Mutating a nanobody against the toxin YoeB

The target was toxin YoeB from the Patescibacteria group: MIVLPLSFRLEKYLVKRGLKTKHQKQVKLLSQNLRHPGLHVERLEPKSLGFYSFRLDRQFRVIFVYLPEENAIQIVDITDHYQK

The starting nanobody, numbered sequentially along its chain, was: QVQLVESGGGSVQAGGSLRLSCAASGTTSDIYALGWFRQAPGKEREGVAALFRASGYAYYADSVKGRFTVSLDNAKNTVYLQMNSLKPEDTALYYCAALVSKSLGILDPSAYDYWGQGTQVTVSA

The two are predicted to dock like this:
């Protein structure tokens, strides 16, 4: 499974917050095993849109979609407001 | 506060193309998603296409997939809708909208916070 590259805007967001290395670690785990216990993958509402998240750290989650035709993952957002 | 101004509507024959533009101004740094919606007479407003600002990832209604393309020029704060292979069923008032409340309902009109005035698209047989 391939995780597609981040947009420039999301990459800058990670760098500004010191999260780039942690994001790279979690993406490697995601590409190998979506069910890795350290990822805490969740399906998001509304479920019809097919959004998922994985844990980046205690504060941040990464929102992604699965692209079945490409067997790939596209990251769409990185946020600290998800749980509220 | 965000202001949105649509342009580019008009009349075309079936099979034709149009490109809509929506210029955003005001507190645009808070925009989470930008979307295009449409409302035909006697029908409810429906989502057409939208994108997440951070990733550029785009979502499309099934009825327009492969024919319509949404894109964003971040430098100009302008979102576009390229409409190809237009059909009479695409006739509607088209609205641009901005989502600042972090909601994943990016094709749901009830989730959107700011709206433009609309631009008419008419497709004749």
């Amino acid at each position: 499974m391939i995780v597609l590259p981040l947009s420039f805007r999301l990459e800058k967001y990670l760098v500004k917050r010191g999260l780039k290395t942690k994001h790279q670690k979690q993406v490697k785990l995601l590409s190998q095993n979506l069910r890795h216990p350290g990822l805490h993958v969740e399906r998001l509402e509304p479920k019809s849109l097919g959004f998922y998240s994985f844990r980046l750290d205690r504060q941040f989650r990464v929102i992604f979609v699965y692209l079945p035709e490409e067997n790939a993952i596209q990251i769409v957002d990185i946020t600290d407001h998800y749980q509220k | 506060q965000v202001q949105l101004v649509e342009s580019g509507g008009g009349s075309v024959q079936a099979g034709g193309s149009l490109r809509l533009s929506c210029a955003a101004s005001g507190t645009t740094s808070d925009i989470y998603a930008l979307g295009w919606f449409r409302q035909a007479p006697g029908k409810e407003r429906e989502g057409v296409a939208a994108l997440f600002r951070a990733s550029g990832y785009a979502y499309y209604a099934d009825s327009v997939k492969g024919r319509f393309t949404v894109s964003l020029d971040n430098a100009k704060n302008t979102v576009y809708l390229q409409m190809n292979s237009l059909k009479p069923e695409d006739t509607a008032l088209y609205y641009c909208a901005a989502l600042v409340s972090k909601s994943l309902g990016i094709l749901d009109p009830s989730a959107y916070d700011y709206w433009g005035q609309g631009t008419q698209v008419t497709v004749s047989a």

Every structure and binding outcome described here was computed rather than measured.

1. The first mutant changed the nanobody's phenylalanine 52 to tyrosine, in CDR2. The starting design had no reliable pose, so Phe52 had no known contacts. Introducing the tyrosine was predicted to lower binding. The mutant could not be placed reliably either, leaving no contacts to explain the loss, and the starting design remained the current lead.

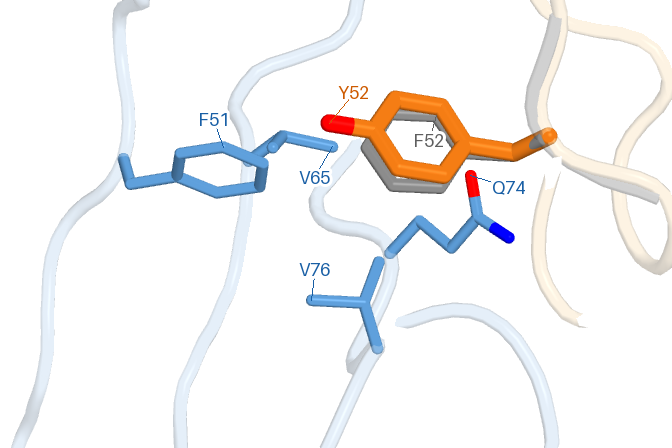
Phenylalanine 52 (old side chain, gray) to tyrosine (new, orange) beside target Phe51, Val65, Gln74 and Val76 (blue), with the old binder laid onto the new pose. Here and below, any dashes link polar atoms that lie close in one sampled model; the text follows the consensus of the predictions, so the two can differ.

2. Glycine 105 to tryptophan altered CDR3, whose contacts were likewise unknown. The mutation made predicted binding far stronger. The nanobody now took a defined pose, with Trp105 lying against the target's Glu45 and Pro46. Aromatic rings pack well on proline, and this one probably gave the loop an anchor. The mutant became the current lead.

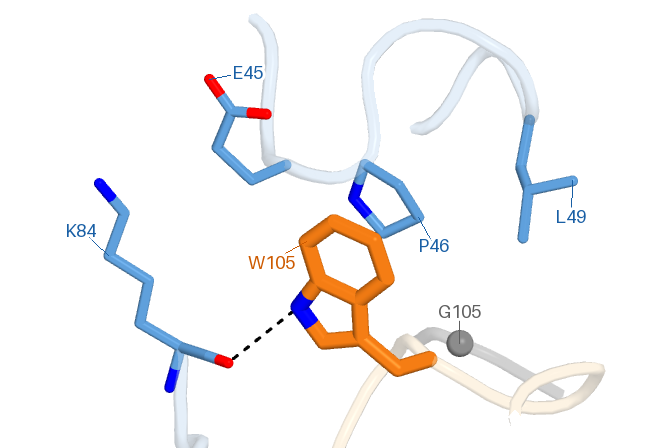
Glycine 105 to tryptophan, with target Glu45, Pro46, Leu49 and Lys84.

3. Alanine 54 in CDR2 touched target Leu10 and hydrogen-bonded through its backbone to target Ser7. Alanine 54 to serine: no real change in predicted binding. Ser54 kept both contacts and added hydrogen bonds to the target's Asp77 and Val76 backbone. These may merely have replaced bonds to water, and the mutation was not kept.

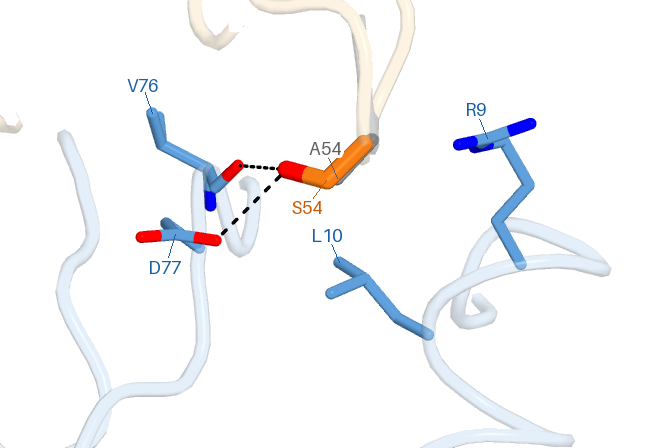
Alanine 54 to serine, with target Arg9, Leu10, Val76 and Asp77.

4. Tyrosine 57 to histidine replaced a CDR2 ring that rested on the target's Val65, Gln74 and Val76. Scoring this mutant suggested poorer binding. His57 reached the same three residues, but its smaller, more polar ring probably covered the valines less well. Tyr57 stayed.

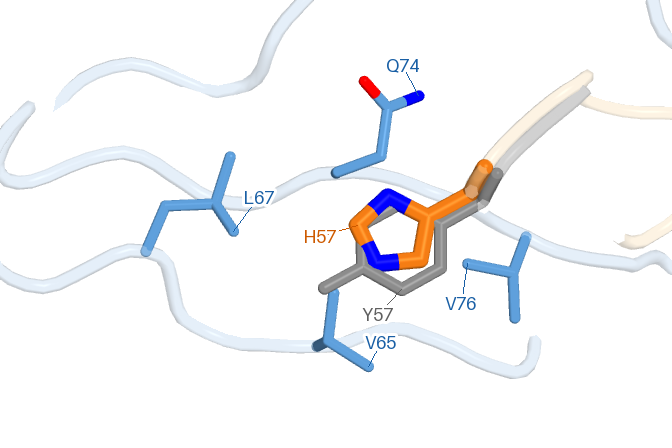
Tyrosine 57 to histidine, with target Val65, Leu67, Gln74 and Val76.

5. Arginine 53 to valine removed a positive charge in CDR2 that sat close to the target's Arg9. Introducing the valine was predicted to raise binding. Val53 only grazed Arg9, so relief of charge repulsion was the likely benefit. The nanobody's Tyr57 and Ile106 also gained contact with target Phe51, while its Tyr59 lost that contact and a hydrogen bond to the backbone of target Leu49. This mutant became the current lead.

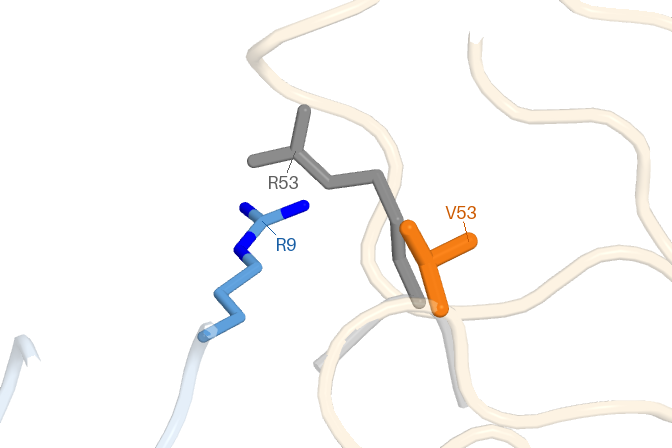
Arginine 53 to valine, with target Arg9.

6. Alanine 33 to valine enlarged a CDR1 residue that had no lasting contact with the target. It made modelled binding stronger. Val33 had no such contact either, but the nanobody's Lys102 gained a salt bridge to target Asp77 and a backbone-to-backbone hydrogen bond with target Gln83. The effect seemed indirect, perhaps through better support for CDR3. Val33 joined Val53 and Trp105 in the current lead.

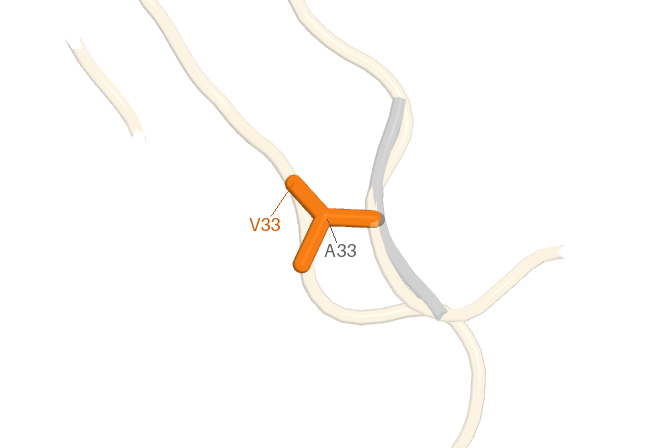
Alanine 33 to valine, with no target residue near enough to be drawn.

7. Tyr57 of the current lead now covered the target's Phe51, Val65, Gln74 and Val76. Tyrosine 57 to asparagine: a far worse predicted binder. Asn57 hydrogen-bonded to target Gln74 and the Ile75 backbone but left the three hydrophobic residues, and the nanobody's Ile106 also came off Phe51. As with histidine, a smaller polar side chain seemed a poor match for this greasy surface, so Tyr57 was retained.

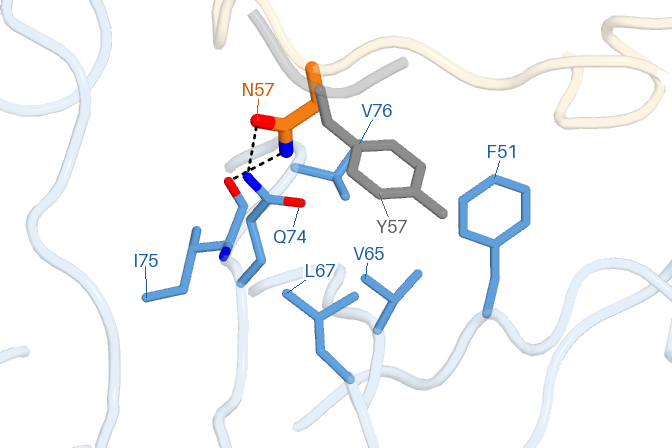
Tyrosine 57 to asparagine, with target Phe51, Val65, Leu67, Gln74, Ile75 and Val76.

8. Alanine 54 to arginine put a long, charged side chain at the position touching target Ser7 and Leu10. Scoring it suggested essentially unchanged binding. Arg54 kept those contacts, reached target Tyr13 and formed a salt bridge with target Asp77, while new hydrogen bonds appeared elsewhere. The cost of desolvating and ordering an arginine may have cancelled these gains. Ala54 stayed.

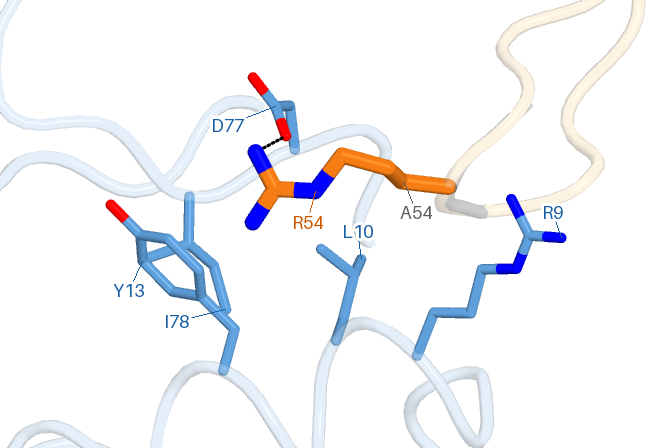
Alanine 54 to arginine, with target Arg9, Leu10, Tyr13, Asp77 and Ile78.

9. Valine 53 to threonine added polarity where the nanobody just brushed target Arg9. Introducing the threonine was predicted to leave binding about the same. Thr53 made a backbone hydrogen bond to Arg9. That two small, neutral residues fared alike supported the idea that removing the arginine was what had mattered. The current lead kept Val53.

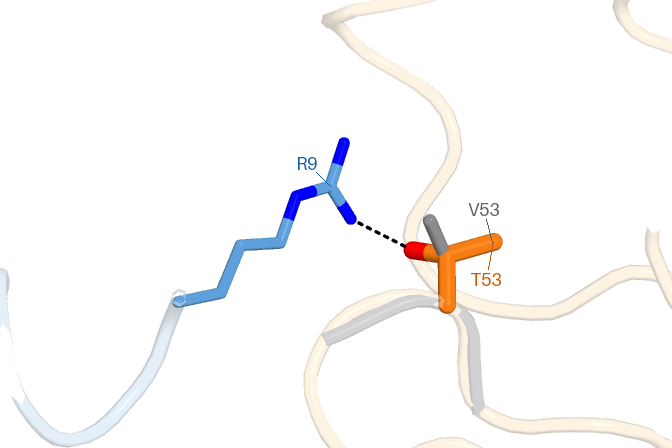
Valine 53 to threonine, with target Arg9.

10. Leucine 104 to arginine changed a CDR3 residue nestled against the target's Leu44, Phe51 and Ile63. It made predicted binding far weaker. Arg104 held on to Leu44 and hydrogen-bonded to the backbone of target Gln83, but lost Phe51 and Ile63. The nanobody's Tyr32 and Lys102 also lost their hydrogen bonds to Asp77 and Gln83, respectively. A charge was probably too costly to bury in this hydrophobic patch, and the mutant was dropped.

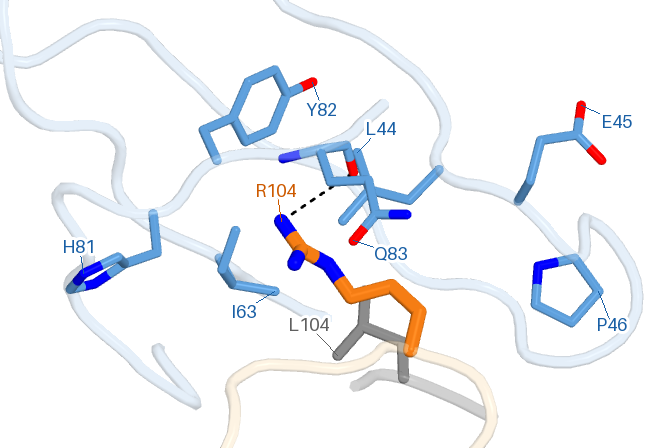
Leucine 104 to arginine, with target residues including Leu44, Ile63 and Gln83.

11. The nanobody's Trp105 lay against target Glu45 and Pro46. Tryptophan 105 to phenylalanine: much the same predicted binding. Phe105 touched both residues, suggesting that a single aromatic ring was enough here. With nothing gained, Trp105 was kept.

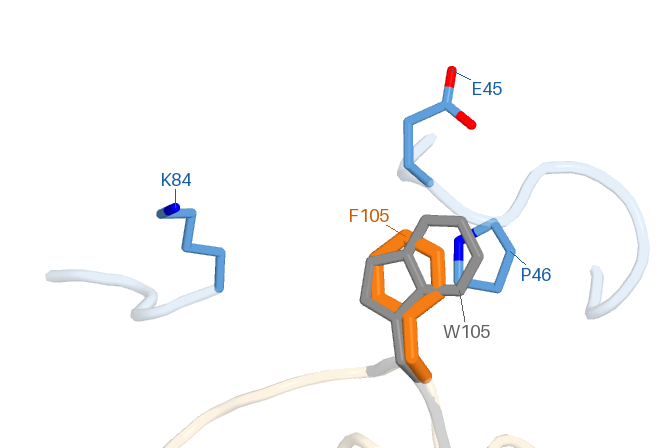
Tryptophan 105 to phenylalanine, with target Glu45, Pro46 and Lys84.

12. Serine 101 to asparagine altered a CDR3 residue in faint contact with target Gln83. Scoring the mutant suggested little change in binding. Asn101 made no lasting contact, and neighboring Lys102 lost its backbone hydrogen bond to Gln83. Neither interaction seemed to matter much, and the current lead stood.

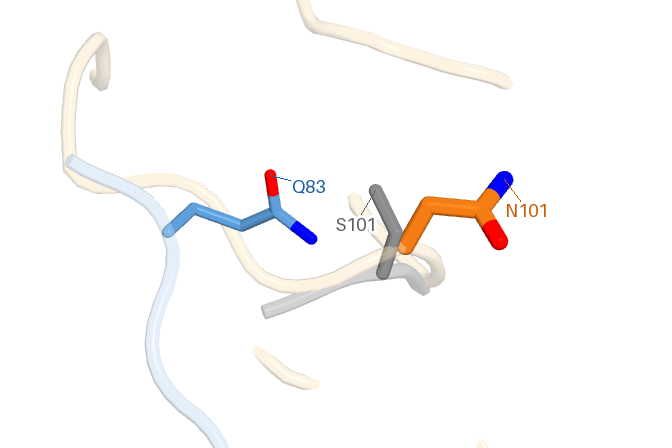
Serine 101 to asparagine, with target Gln83.

13. Tryptophan 105 to glycine took the ring off target Glu45 and Pro46, restoring the starting residue. Introducing the glycine was predicted to lower binding sharply. Gly105 had no stable contact, Leu104 beside it lost target Ile63, and Lys102 lost its bond to target Gln83. The ring apparently helped seat the surrounding loop, even with both valines present. Trp105 remained.

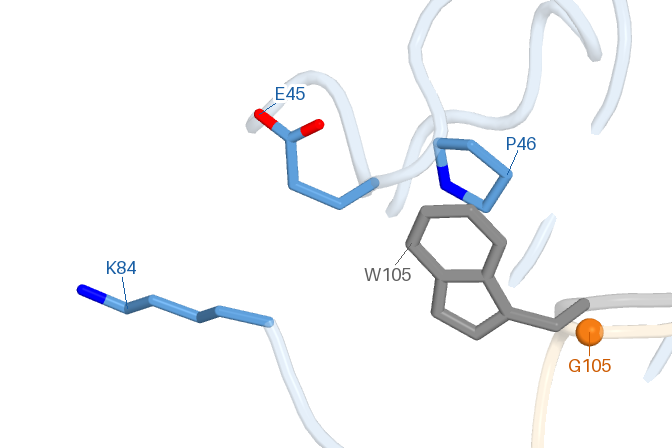
Tryptophan 105 to glycine, with target Glu45, Pro46 and Lys84.

14. Alanine 54 to glycine removed the methyl group from the residue contacting target Leu10 and Ser7. This made predicted binding scarcely different. Gly54 lost Leu10 but kept the backbone hydrogen bond to Ser7, as every residue tried here had, so the side chain seemed to count for little. Ala54 was retained.

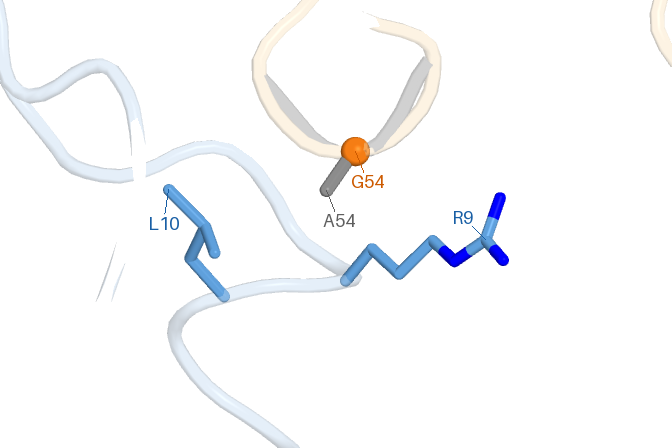
Alanine 54 to glycine, with target Arg9 and Leu10.

15. Leu104 of the current lead sat among the target's Leu44, Phe51 and Ile63. Leucine 104 to lysine: a much worse binder by prediction. The mutant had no dependable pose, so its contacts could not be read. The result nonetheless matched that for arginine, suggesting that this patch did not tolerate a positive charge. Leu104 stayed.

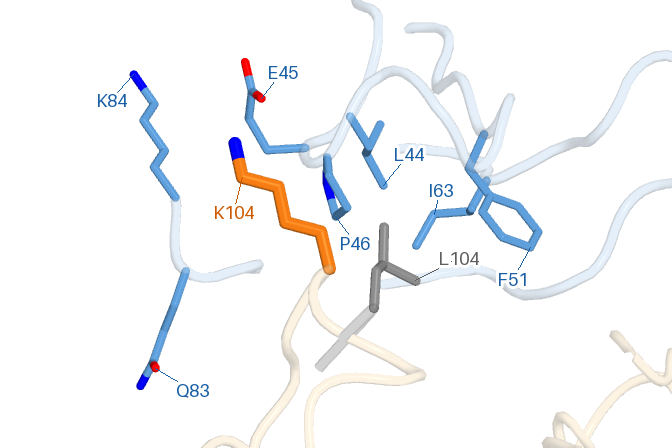
Leucine 104 to lysine, with target residues including Leu44, Phe51 and Ile63.

16. Serine 101 to glycine removed the side chain from the residue that skimmed target Gln83. Scoring it suggested roughly unchanged binding. Gly101, like Asn101, had no persistent contact, which pointed to a peripheral position. The mutation was not carried forward.

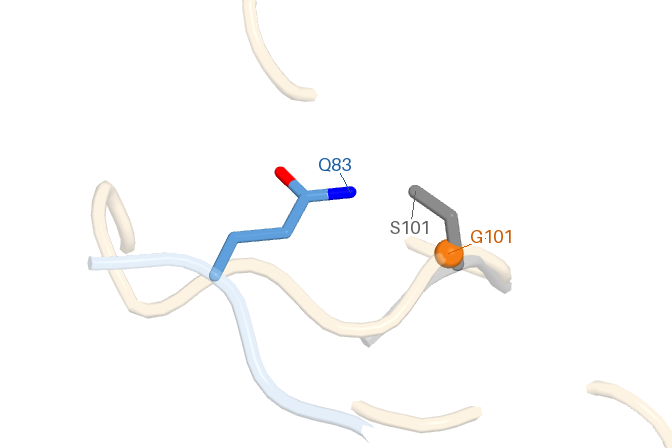
Serine 101 to glycine, with target Gln83.

17. Phenylalanine 52 to tryptophan enlarged a ring that, in the current lead, pressed against target Phe51 and Val76. Introducing the tryptophan was predicted to lower binding greatly. Trp52 touched the same two residues, so the contacts did not explain the loss. Since tyrosine had also fared worse, the site may have had no room for a larger or more polar ring. Phe52 was kept.

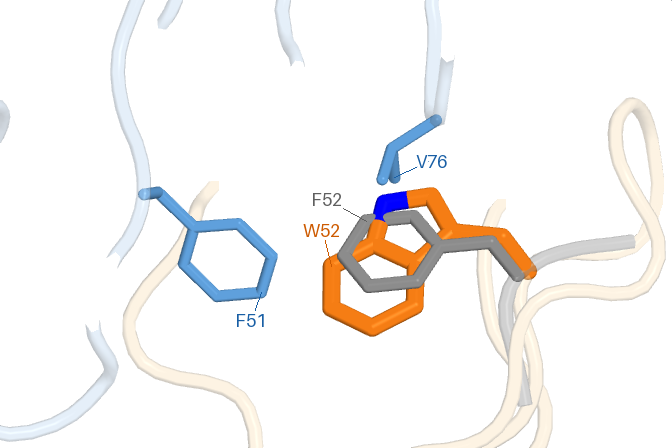
Phenylalanine 52 to tryptophan, with target Phe51 and Val76.

18. Tyrosine 32 to arginine changed a CDR1 residue that leaned on target Asp77 and hydrogen-bonded to it. The mutation made computed binding no different overall. Arg32 formed a salt bridge with Asp77, while the nanobody's Lys102 switched from Asp77 to target Asp80 and lost its bond to target Gln83. One charge pair seemed largely to have replaced another, and Tyr32 stayed.

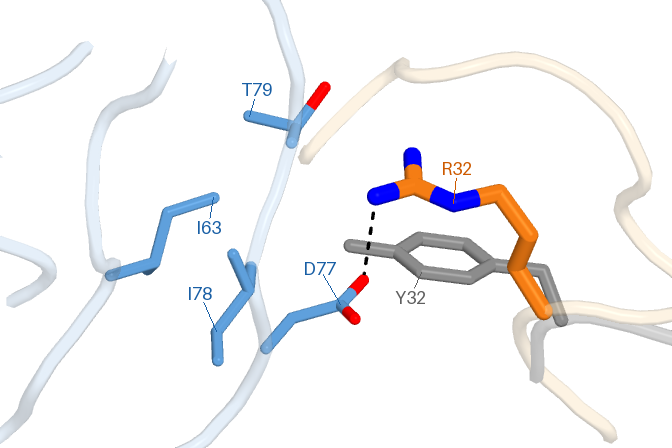
Tyrosine 32 to arginine, with target Ile63, Asp77, Ile78 and Thr79.

The best design was the mutant from step 6, combining glycine 105 to tryptophan, arginine 53 to valine and alanine 33 to valine. It had a confidently modelled interface and was predicted to bind far better than the start.

Its sequence was: QVQLVESGGGSVQAGGSLRLSCAASGTTSDIYVLGWFRQAPGKEREGVAALFVASGYAYYADSVKGRFTVSLDNAKNTVYLQMNSLKPEDTALYYCAALVSKSLWILDPSAYDYWGQGTQVTVSA

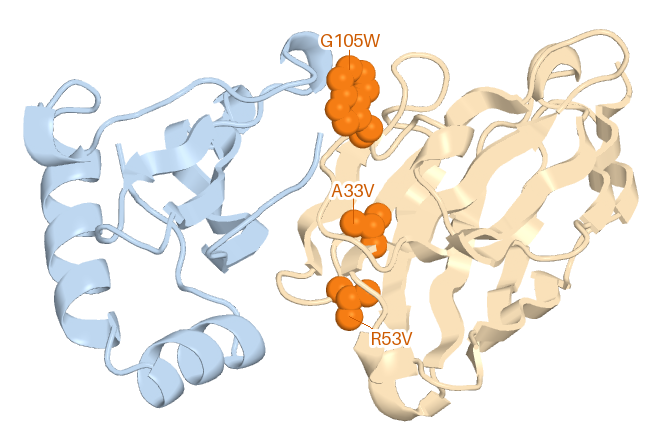
The final complex, with the target pale blue, the nanobody pale orange and the side chains that differ from the start as orange spheres.

Against YoeB, the predictions favored hydrophobic and aromatic cover of the surface around target Phe51. On the nanobody, that meant leucine at 104 against target Leu44, Phe51 and Ile63, phenylalanine at 52 against Phe51 and Val76, and tyrosine at 57 across Phe51, Val65, Gln74 and Val76. Position 105 needed an aromatic ring, tryptophan or phenylalanine, on target Glu45 and Pro46. A small neutral residue suited position 53, and valine at 33 appeared to help indirectly. The nanobody's Ser55, Tyr59, Lys102 and Ile106 also made contacts but were never mutated.

The predictions argued against a positive charge at 53 or 104, smaller polar residues at 57, larger rings at 52 and glycine at 105. Positions 32, 54 and 101 tolerated every substitution tried, but new hydrogen bonds or salt bridges from them brought no predicted gain.